# Tuning an antibody Fv against Gp8.1

The target is Gp8.1: MKKGTTVAKKVAKPEALEPRIHIDEFLKLHSGLNEIRQSGFRALSKGKVWMRKSQWEEILKQYIEGV

The starting Fv, with VH and VL each numbered sequentially: VH: QVQLPESGPRLVKPSETLSLTCSVSGESINNVSDEWTWIRQHPGKGLEWIGNILPNGGTLYSPSLKTRLTISIDTSKNQFYLRLNSATAADTAVYYCARRGDLPIPSGGLVNAMDVWGQGTTVTVSS VL: DIVMTQSPLSLPVTPGEPASISCRSSQSLVTRSGLRPLDWYLQKPGQSPQLLIYLASNRASGVPDRFSGSGSGTYFTLKISRVEAEDVGVYYCMQILEDPFTFGQGTKVEIK

The predicted pose of the binder on its target:
């Protein structure tokens, strides 16, 4: 797992086709996260509750790769 | 204050590419929770959604424009862009950019809505 | 695509009177979590649109409390309890349940 450093993109890729999903629904899809990690993910999400799945996945990747 | 001025040529010849820039000031465009939007409004008509872009480059396009449409983002310049190829007179409109930024809800938490809009730029496609 | 239909399309009003605008969607606008993904915008003459109401009933910052939104499923209402002269313009509903986002046709509110 690597830190979620994102380099700015000059061209739009990939196409984001996924619907927005509630944070609770997203976390159900990741039931392997224990209670402590789910709490940390919610804190890193800074109060967001409704975003596209790829946006949640970016936060999750950043969380897993960083402290 | 967040501001979203649109810029680009105001007159475009038919068959040429319509190109616009939205310059974001007052905040970084590189916020994972934001979506960036293009909207247009034909003369005397209602609003039409063109597409969204995420800071990571993911895009969603209106199906009616998808084959001619490219939306792109440059987070280092704090800008996002609209390109519409093969312009016709039907593309004459006022073009807006908008931020879908964070807004609170009573149950707790933040959601997105188009809370900041550019002033709009009129593009005419004419011979 | 979800079709949004507004009624009325033209609404002449007298200042101080209430106004009501309806928005009907071709499919239900309710998420599994109970969010109602329907926003309202006002475009005043010569201006860009501005957000009034998000997620059916939440007033955006700076929007007077004479504006209220309600509804669920396929039928939504924006109400202005006492219309003021500054409220003239075109009102749009927009669904954000699924892409593409779609607007209603607009309701023009004007002083008669």
């Amino acid at each position: 797992m690597k830190k979620g450093t994102t380099v700015a993109k000059k061209v739009a890729k990939p196409e984001a086709l996924e619907p927005r999903i509630h944070i609770d629904e997203f976390l159900k899809l990741h039931s392997g996260l224990n209670e402590i990690r789910q709490s940390g993910f919610r804190a890193l999400s800074k109060g967001k509750v409704w975003m596209r799945k790829s946006q949640w996945e970016e936060i999750l990747k950043q969380y897993i790769e960083g402290v | 204050q967040v501001q979203l001025p649109e810029s680009g040529p105001r007159l475009v010849k038919p068959s040429e590419t319509l190109s616009l820039t939205c310059s974001v000031s007052g905040e970084s465009i590189n916020n994972v929770s934001d979506e960036w939007t293009w909207i247009r409004q034909h003369p005397g008509k209602g609003l039409e959604w063109i597409g969204n872009i995420l800071p990571n480059g993911g895009t969603l396009y209106s199906p009616s424009l998808k084959t001619r449409l490219t939306i792109s983002i440059d987070t280092s310049k704090n800008q996002f862009y609209l390109r519409l190829n093969s312009a016709t007179a039907a593309d004459t409109a006022v073009y807006y950019c908008a931020r879908r930024g964070d807004l609170p809800i009573p149950s707790g938490g933040l959601v997105n809505a188009m809370d900041v809009w550019g002033q709009g730029t009129t593009v005419t496609v004419s011979s | 695509d979800i079709v949004m239909t507004q009624s009325p399309l033209s609404l002449p009003v007298t200042p101080g009177e209430p106004a009501s605008i309806s928005c009907r969607s071709s499919q239900s606008l309710v998420t599994r979590s109970g969010l109602r993904p329907l926003d309202w915008y006002l475009q005043k003459p010569g201006q860009s649109p501005q957000l009034l109401i998000y997620l059916a009933s939440n007033r955006a910052s700076g929007v007077p409390d004479r504006f209220s939104g309600s509804g669920s499923g396929t039928y939504f209402t924006l109400k202005i309890s006492r219309v003021e002269a500054e409220d003239v313009g075109v009102y749009y509903c927009m669904q954000i349940l699924e892409d593409p986002f779609t607007f209603g046709q607009g309701t023009k509110v004007e002083i008669k």

Every structure here, and every effect of a mutation on binding, is computed rather than measured.

## Round 1: VH L110W

Introducing VH L110W lowers the predicted affinity. Leu110, in CDR-H3, hydrogen bonds backbone to backbone with the target's Gly47 and Val49 and rests against Gly47 and Lys48. With tryptophan there, the complex cannot be modelled reliably. The larger ring may be hard to accommodate in this version of the binder, and the starting design stays.

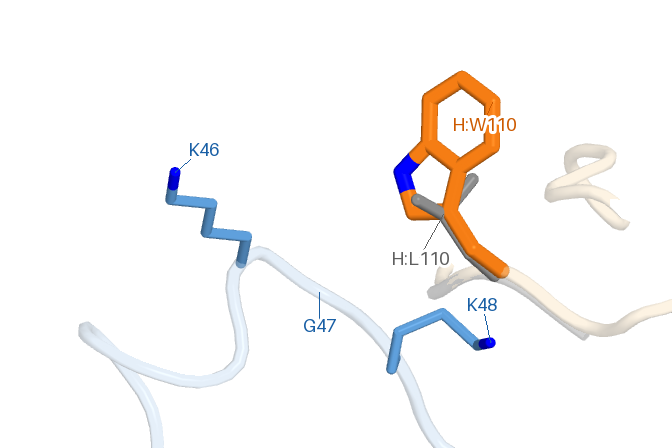
VH L110W beside the target's Lys46, Gly47 and Lys48, with the old side chain gray, the new one orange and target residues blue. Dashes in these pictures mark polar contacts in a single prediction; the text counts only contacts that most of the models share.

## Round 2: VH V111L

After VH V111L, modelled binding drops below that of the starting design. Val111 only grazes the target's Lys48, Val49 and Trp50. Leucine is longer and lacks valine's branch next to the backbone, so it could disturb the loop, but no dependable pose emerges to confirm that. Valine stays.

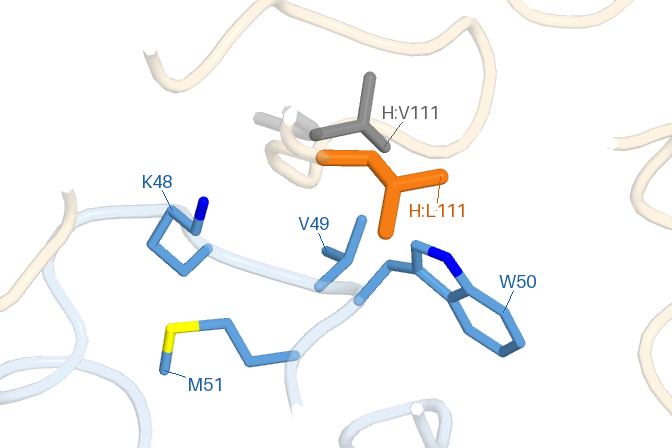
VH V111L, laid onto the earlier design's pose, with the target's Lys48, Val49, Trp50 and Met51.

## Round 3: VH L110H

The VH L110H variant is predicted to associate less readily than the starting design. Histidine puts a polar ring where leucine meets the target's Gly47 and Lys48, and the binding geometry becomes uncertain. Both rings tried here fall short of leucine in the starting sequence, perhaps because they unsettle the backbone pairing.

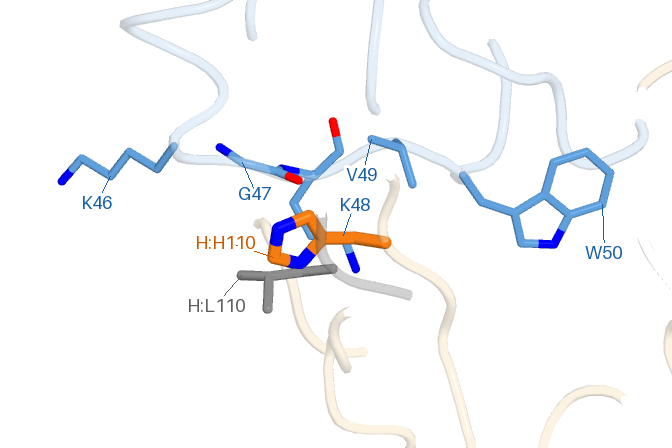
VH L110H, laid onto the earlier design's pose, with the target's Lys46 through Trp50.

## Round 4: VH L60F/G109D

Judged against the starting design, VH L60F/G109D has a far firmer predicted hold. In CDR-H2, Leu60 touches the target's Leu17, whereas Phe60 lies against Glu18 and Arg52. An aromatic face suits such long side chains, especially arginine. In CDR-H3, Gly109 only brushes the target's Gly47 and Val49, while Asp109 settles against Val49.

Elsewhere, VL Asp99 gains contact with the target's Leu17, and VL Ile96 loses its backbone hydrogen bond to the target's Arg20. Either mutation or both could explain the gain, and the pair is carried forward.

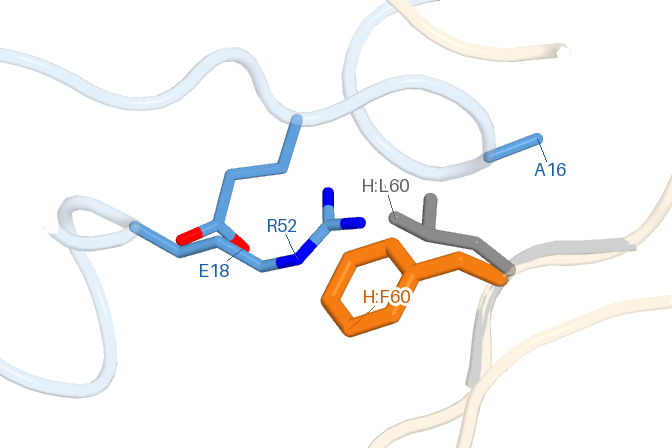
VH L60F, with the old binder laid onto the new pose, near the target's Ala16, Glu18 and Arg52.

## Round 5: VH S33R

Introducing VH S33R sharply reduces the predicted affinity. Ser33, in CDR-H1, sits against the target's Lys48 and makes a backbone hydrogen bond to it. The arginine variant has no trustworthy pose. A long, positive side chain beside a lysine plausibly brings both crowding and repulsion, and serine is kept.

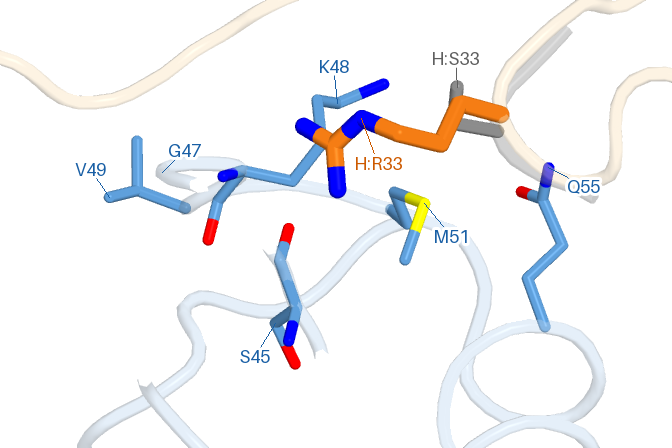
VH S33R, laid onto the earlier design's pose, with target residues including Lys48, Met51 and Gln55.

## Round 6: VH S33Y/N112R

With VH S33Y/N112R, modelled binding falls far below the best design so far. Ser33 and CDR-H3's Asn112 both hydrogen bond to the target's Lys48, and replacing them leaves the complex unresolved. Tyrosine adds bulk and arginine adds positive charge around that lysine. Either could be responsible, and neither is kept.

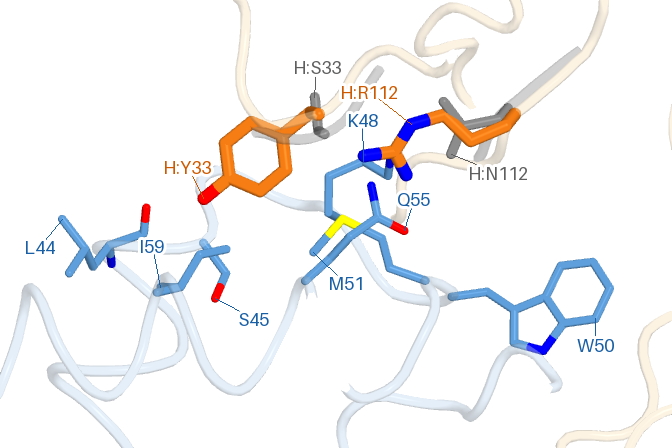
VH S33Y/N112R, laid onto the earlier design's pose, with target residues including Lys48, Trp50, Met51 and Gln55.

## Round 7: VH N56S/VL S33H

The VH N56S/VL S33H variant is expected to bind more readily than the best design so far. In CDR-H2, Ser56 gives up the hydrogen bond that Asn56 makes to the target's Glu58 and finds no lasting replacement. In CDR-L1, Ser33 touches the target's His22, and the larger His33 reaches Glu25 as well.

A polar ring is a reasonable match for those neighbors, but the pose also shifts, so the gain cannot be assigned to one mutation. Both are carried forward.

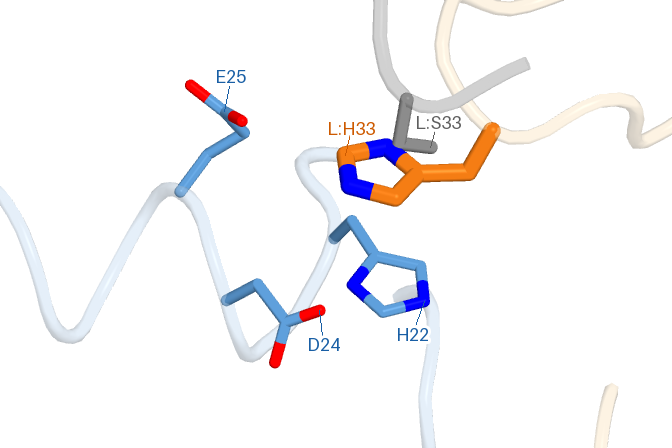
VL S33H with the target's His22, Asp24 and Glu25.

## Round 8: VL L35W/L97Y

Against the best design so far, the predicted hold of VL L35W/L97Y is about the same. Leu35, in CDR-L1, leans on the target's Trp50, and Trp35 extends that contact to His22 and Val49. In CDR-L3, Tyr97 swaps leucine's faint contact with the target's Trp50 for a faint one with Arg20.

Meanwhile, VH Glu35 loses its salt bridge to the target's Arg20, and VL Ile96 comes away from Trp50. Gains and losses may cancel, and the pair is not adopted.

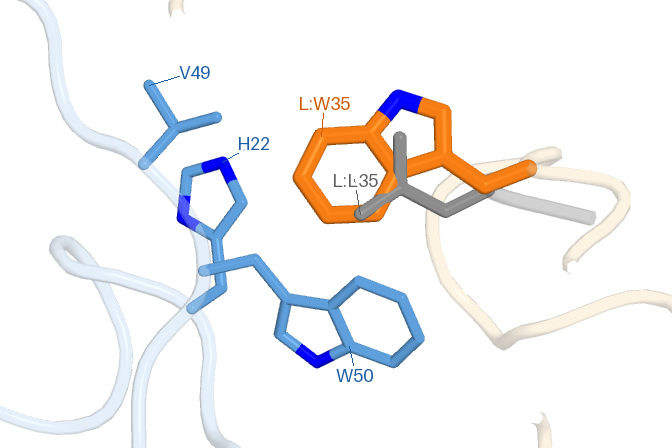
VL L35W with the target's His22, Val49 and Trp50.

## Round 9: VH L54S/VL T31G

Introducing VH L54S/VL T31G cuts the predicted affinity steeply. Leu54, in CDR-H2, rests on the target's Gln55, while Thr31, in CDR-L1, rests on its Trp50. Both replacements are smaller, and the variant cannot be placed with confidence. Lost packing at either site could be the cause, as could glycine's flexibility, and the pair is dropped.

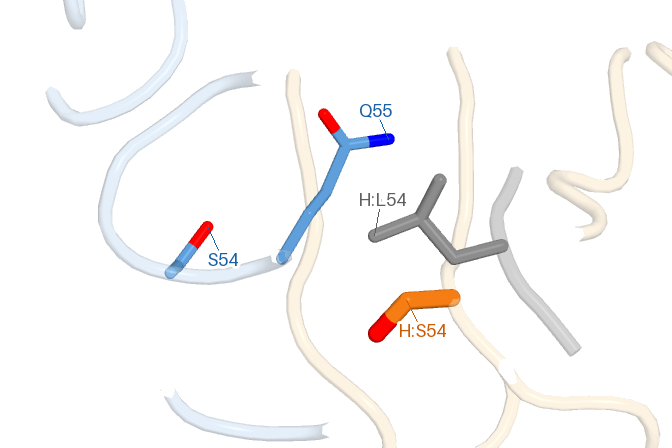
VH L54S with the target's Ser54 and Gln55.

## Round 10: VH Y61Q/D102Y

After VH Y61Q/D102Y, computed binding is weaker than in the best design so far. Position 61, in CDR-H2, has no stable target contact with either residue. In CDR-H3, Asp102 forms a salt bridge with the target's Lys48, whereas Tyr102 lies against Lys48 and Met51 and hydrogen bonds to the backbone of Trp50.

The pose shifts, and VH Ser33 gains hydrogen bonds to the target's Lys48 and Gln55. However, VH Asn112 lets go of Lys48, and VL His33 leaves the target's Glu25. The new contacts may not repay the lost charge pairing, though Y61Q could also contribute. Neither mutation is kept.

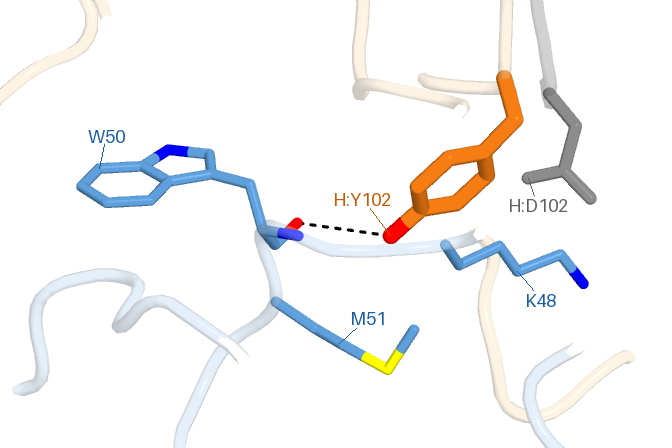
VH D102Y with the target's Lys48, Trp50 and Met51.

## Round 11: VH E35W/VL L97S

The VH E35W/VL L97S variant is predicted to associate far less readily than the best design so far, and it is set aside. Glu35, in CDR-H1, forms salt bridges with the target's Arg20 and Arg52, while VL Leu97 only skims its Trp50. No reliable pose remains. Replacing the acid between the arginines with a bulky neutral ring is the likelier cause, although it is not tested alone.

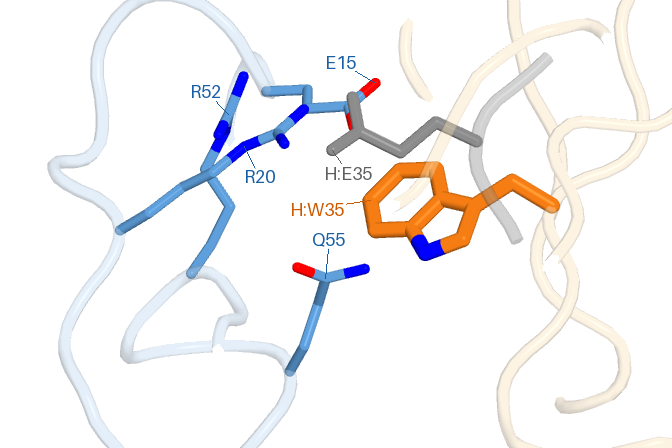
VH E35W with the target's Glu15, Arg20, Arg52 and Gln55.

## Round 12: VH L110G/VL L35V

Compared with the best design so far, VH L110G/VL L35V has a much looser predicted hold, and its position on the target is unclear. Glycine removes the side chain that meets the target's Gly47 and Lys48, and may loosen the backbone that pairs with that loop. Valine shortens the side chain touching the target's Trp50. Either loss could matter, and both leucines stay.

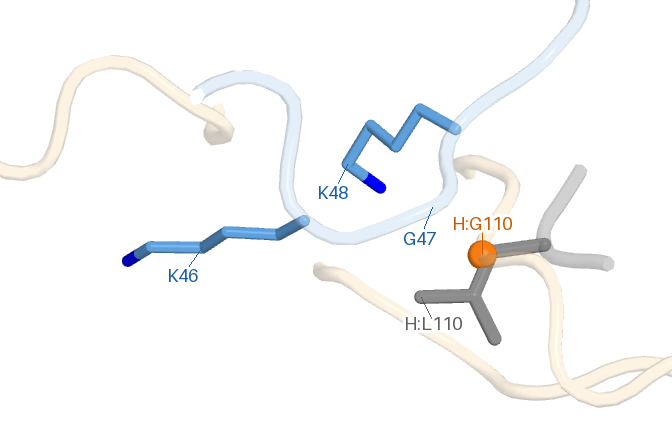
VH L110G with the target's Lys46, Gly47 and Lys48.

## Round 13: VL P37S

Introducing VL P37S leaves the predicted affinity essentially unchanged. Like proline, serine at this CDR-L1 position touches the target's Trp50. Elsewhere, VH Asp34 gains a backbone hydrogen bond to the target's Gln55, and VH Asp102 nestles against its Lys48, with no net benefit. The proline ring seems dispensable, but the mutation is not taken up.

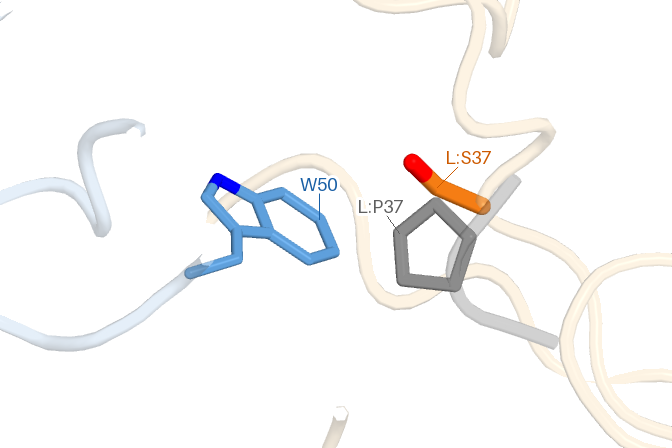
VL P37S with the target's Trp50.

## Round 14: VH L54N/F60Y

With VH L54N/F60Y, modelled binding declines from the best design so far. Asn54 keeps leucine's contact with the target's Gln55 and adds a hydrogen bond to Ser54. Tyr60 also hydrogen bonds to that serine and stays on the target's Arg52, but loses phenylalanine's contact with Glu18. VH Asp34 and Asp102 gain the same contacts as in round 13.

The contacts alone do not explain the decline. Polar groups must shed water to bind, so the new hydrogen bonds may not cover that cost. Leu54 and Phe60 remain.

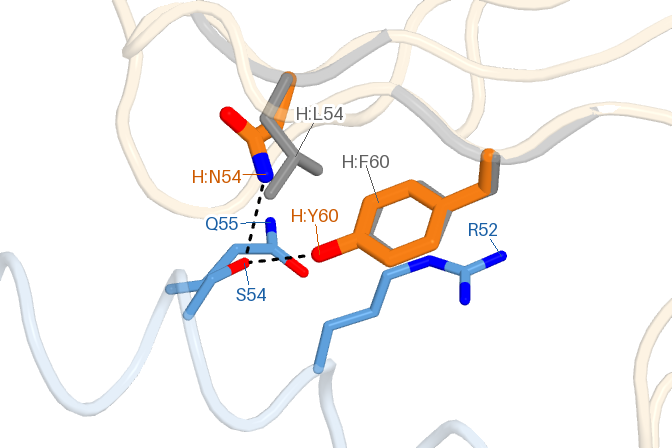
VH L54N/F60Y, with the old binder laid onto the new pose, near the target's Arg52, Ser54 and Gln55.

## Round 15: VH D102P

The VH D102P variant is expected to bind much less readily than the best design so far. Proline cannot form aspartate's salt bridge to the target's Lys48, and it constrains the CDR-H3 backbone. No convincing pose results. Together with round 10, this suggests that the negative charge matters, and Asp102 stays.

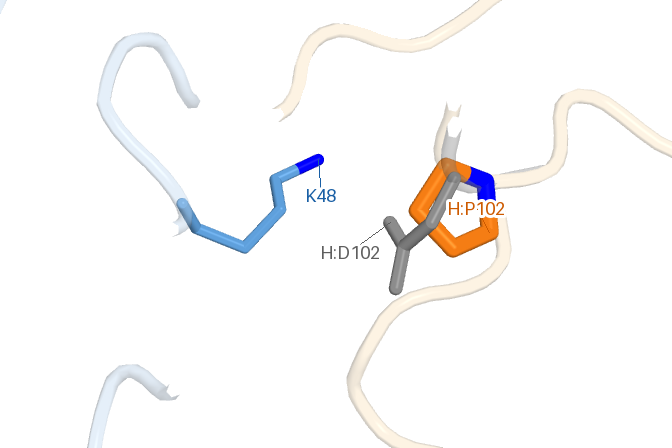
VH D102P, laid onto the earlier design's pose, with the target's Lys48.

## Round 16: VH L110W

Judged against the best design so far, VH L110W has a firmer predicted hold and is carried forward. Trp110 keeps leucine's backbone hydrogen bonds to the target's Gly47 and Val49, and still lies against Gly47 and Lys48. The unchanged partners do not explain the gain, though a broader ring may cover them better.

This same mutation lowers predicted binding in round 1. The binder now carries the mutations from rounds 4 and 7, including neighboring Asp109, and its pose has shifted. The value of tryptophan here apparently depends on that context.

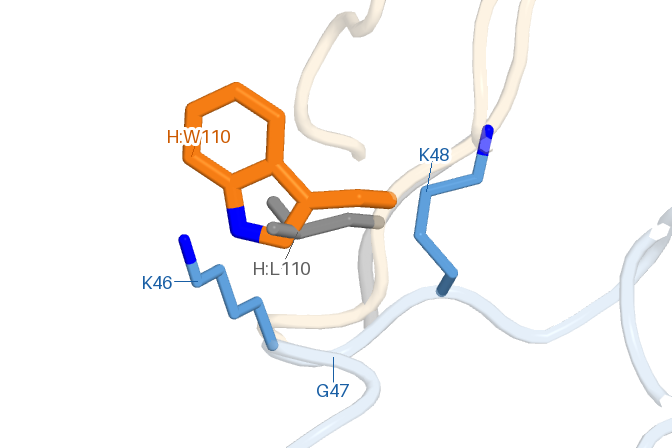
VH L110W with the target's Lys46, Gly47 and Lys48.

## Round 17: VH R100N/N112Y

Introducing VH R100N/N112Y greatly lowers the predicted affinity. Arg100, in CDR-H3, sits near the like-charged Arg20 of the target, and Asn100 removes that pairing without forming a stable contact. Tyr112 trades asparagine's hydrogen bond to the target's Lys48 for contact with Met51.

The pose shifts: VH Ser33 gains a backbone hydrogen bond to the target's Gln55, while VL Asp99 loses its salt bridge to Arg20. Any relief from repulsion seems to be outweighed, and both mutations are dropped.

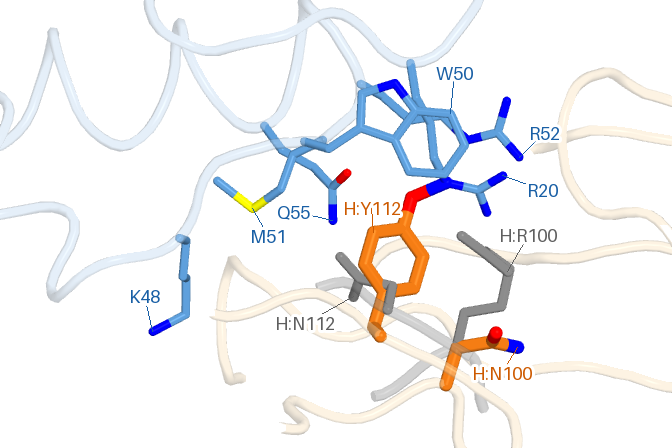
VH R100N/N112Y with target residues including Arg20, Lys48, Met51 and Arg52.

## What Gp8.1 wants from a binder

The best design overall comes from round 16 and carries VH N56S/L60F/G109D/L110W and VL S33H. It is predicted to bind far better than the start, with moderate confidence in the modelled interface.

Its sequence is: VH: QVQLPESGPRLVKPSETLSLTCSVSGESINNVSDEWTWIRQHPGKGLEWIGNILPSGGTFYSPSLKTRLTISIDTSKNQFYLRLNSATAADTAVYYCARRGDLPIPSGDWVNAMDVWGQGTTVTVSS VL: DIVMTQSPLSLPVTPGEPASISCRSSQSLVTRHGLRPLDWYLQKPGQSPQLLIYLASNRASGVPDRFSGSGSGTYFTLKISRVEAEDVGVYYCMQILEDPFTFGQGTKVEIK

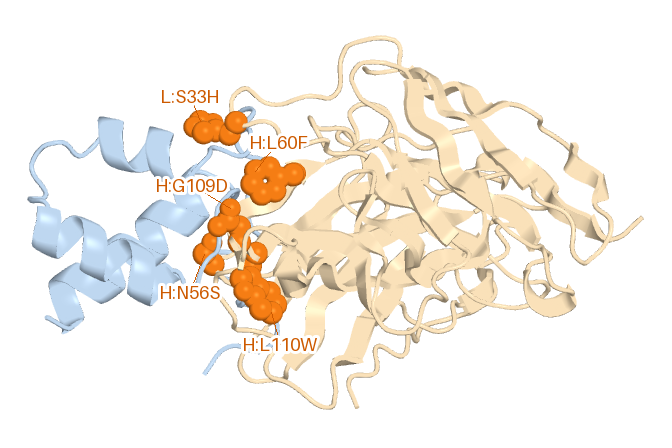
The final complex, with the target pale blue, the binder pale orange and the side chains that differ from the start as orange spheres.

The predictions favor acidic side chains facing the target's basic ones: VH Glu35 and VL Asp99 for Arg20 and Arg52, and VH Asp102 for Lys48. Around that lysine, they also favor compact polar residues, VH Ser33 and Asn112.

VH position 110 pairs with the backbone of the target's Gly47 and Val49 and appears to need a substantial hydrophobic side chain, with tryptophan preferred only in the later background. The favored packing also places VH Phe60 on the target's Glu18 and Arg52, VH Asp109 on Val49, VH Leu54 on Gln55, and VL His33 on His22 and Glu25, though none of these is tested alone. VL Thr31, Leu35, Pro37 and Ile96 surround the target's Trp50, where serine at 37 or, in one pairing, tryptophan at 35 is tolerated.

The predictions argue against removing the acids at VH 35 and 102, putting bulk or positive charge at VH 33 and 112, lengthening VH Val111, or trimming the packing residues to glycine. Extra hydrogen bonds alone do not ensure better predicted binding, and a mutation that disappoints in one background can be worth retrying in another.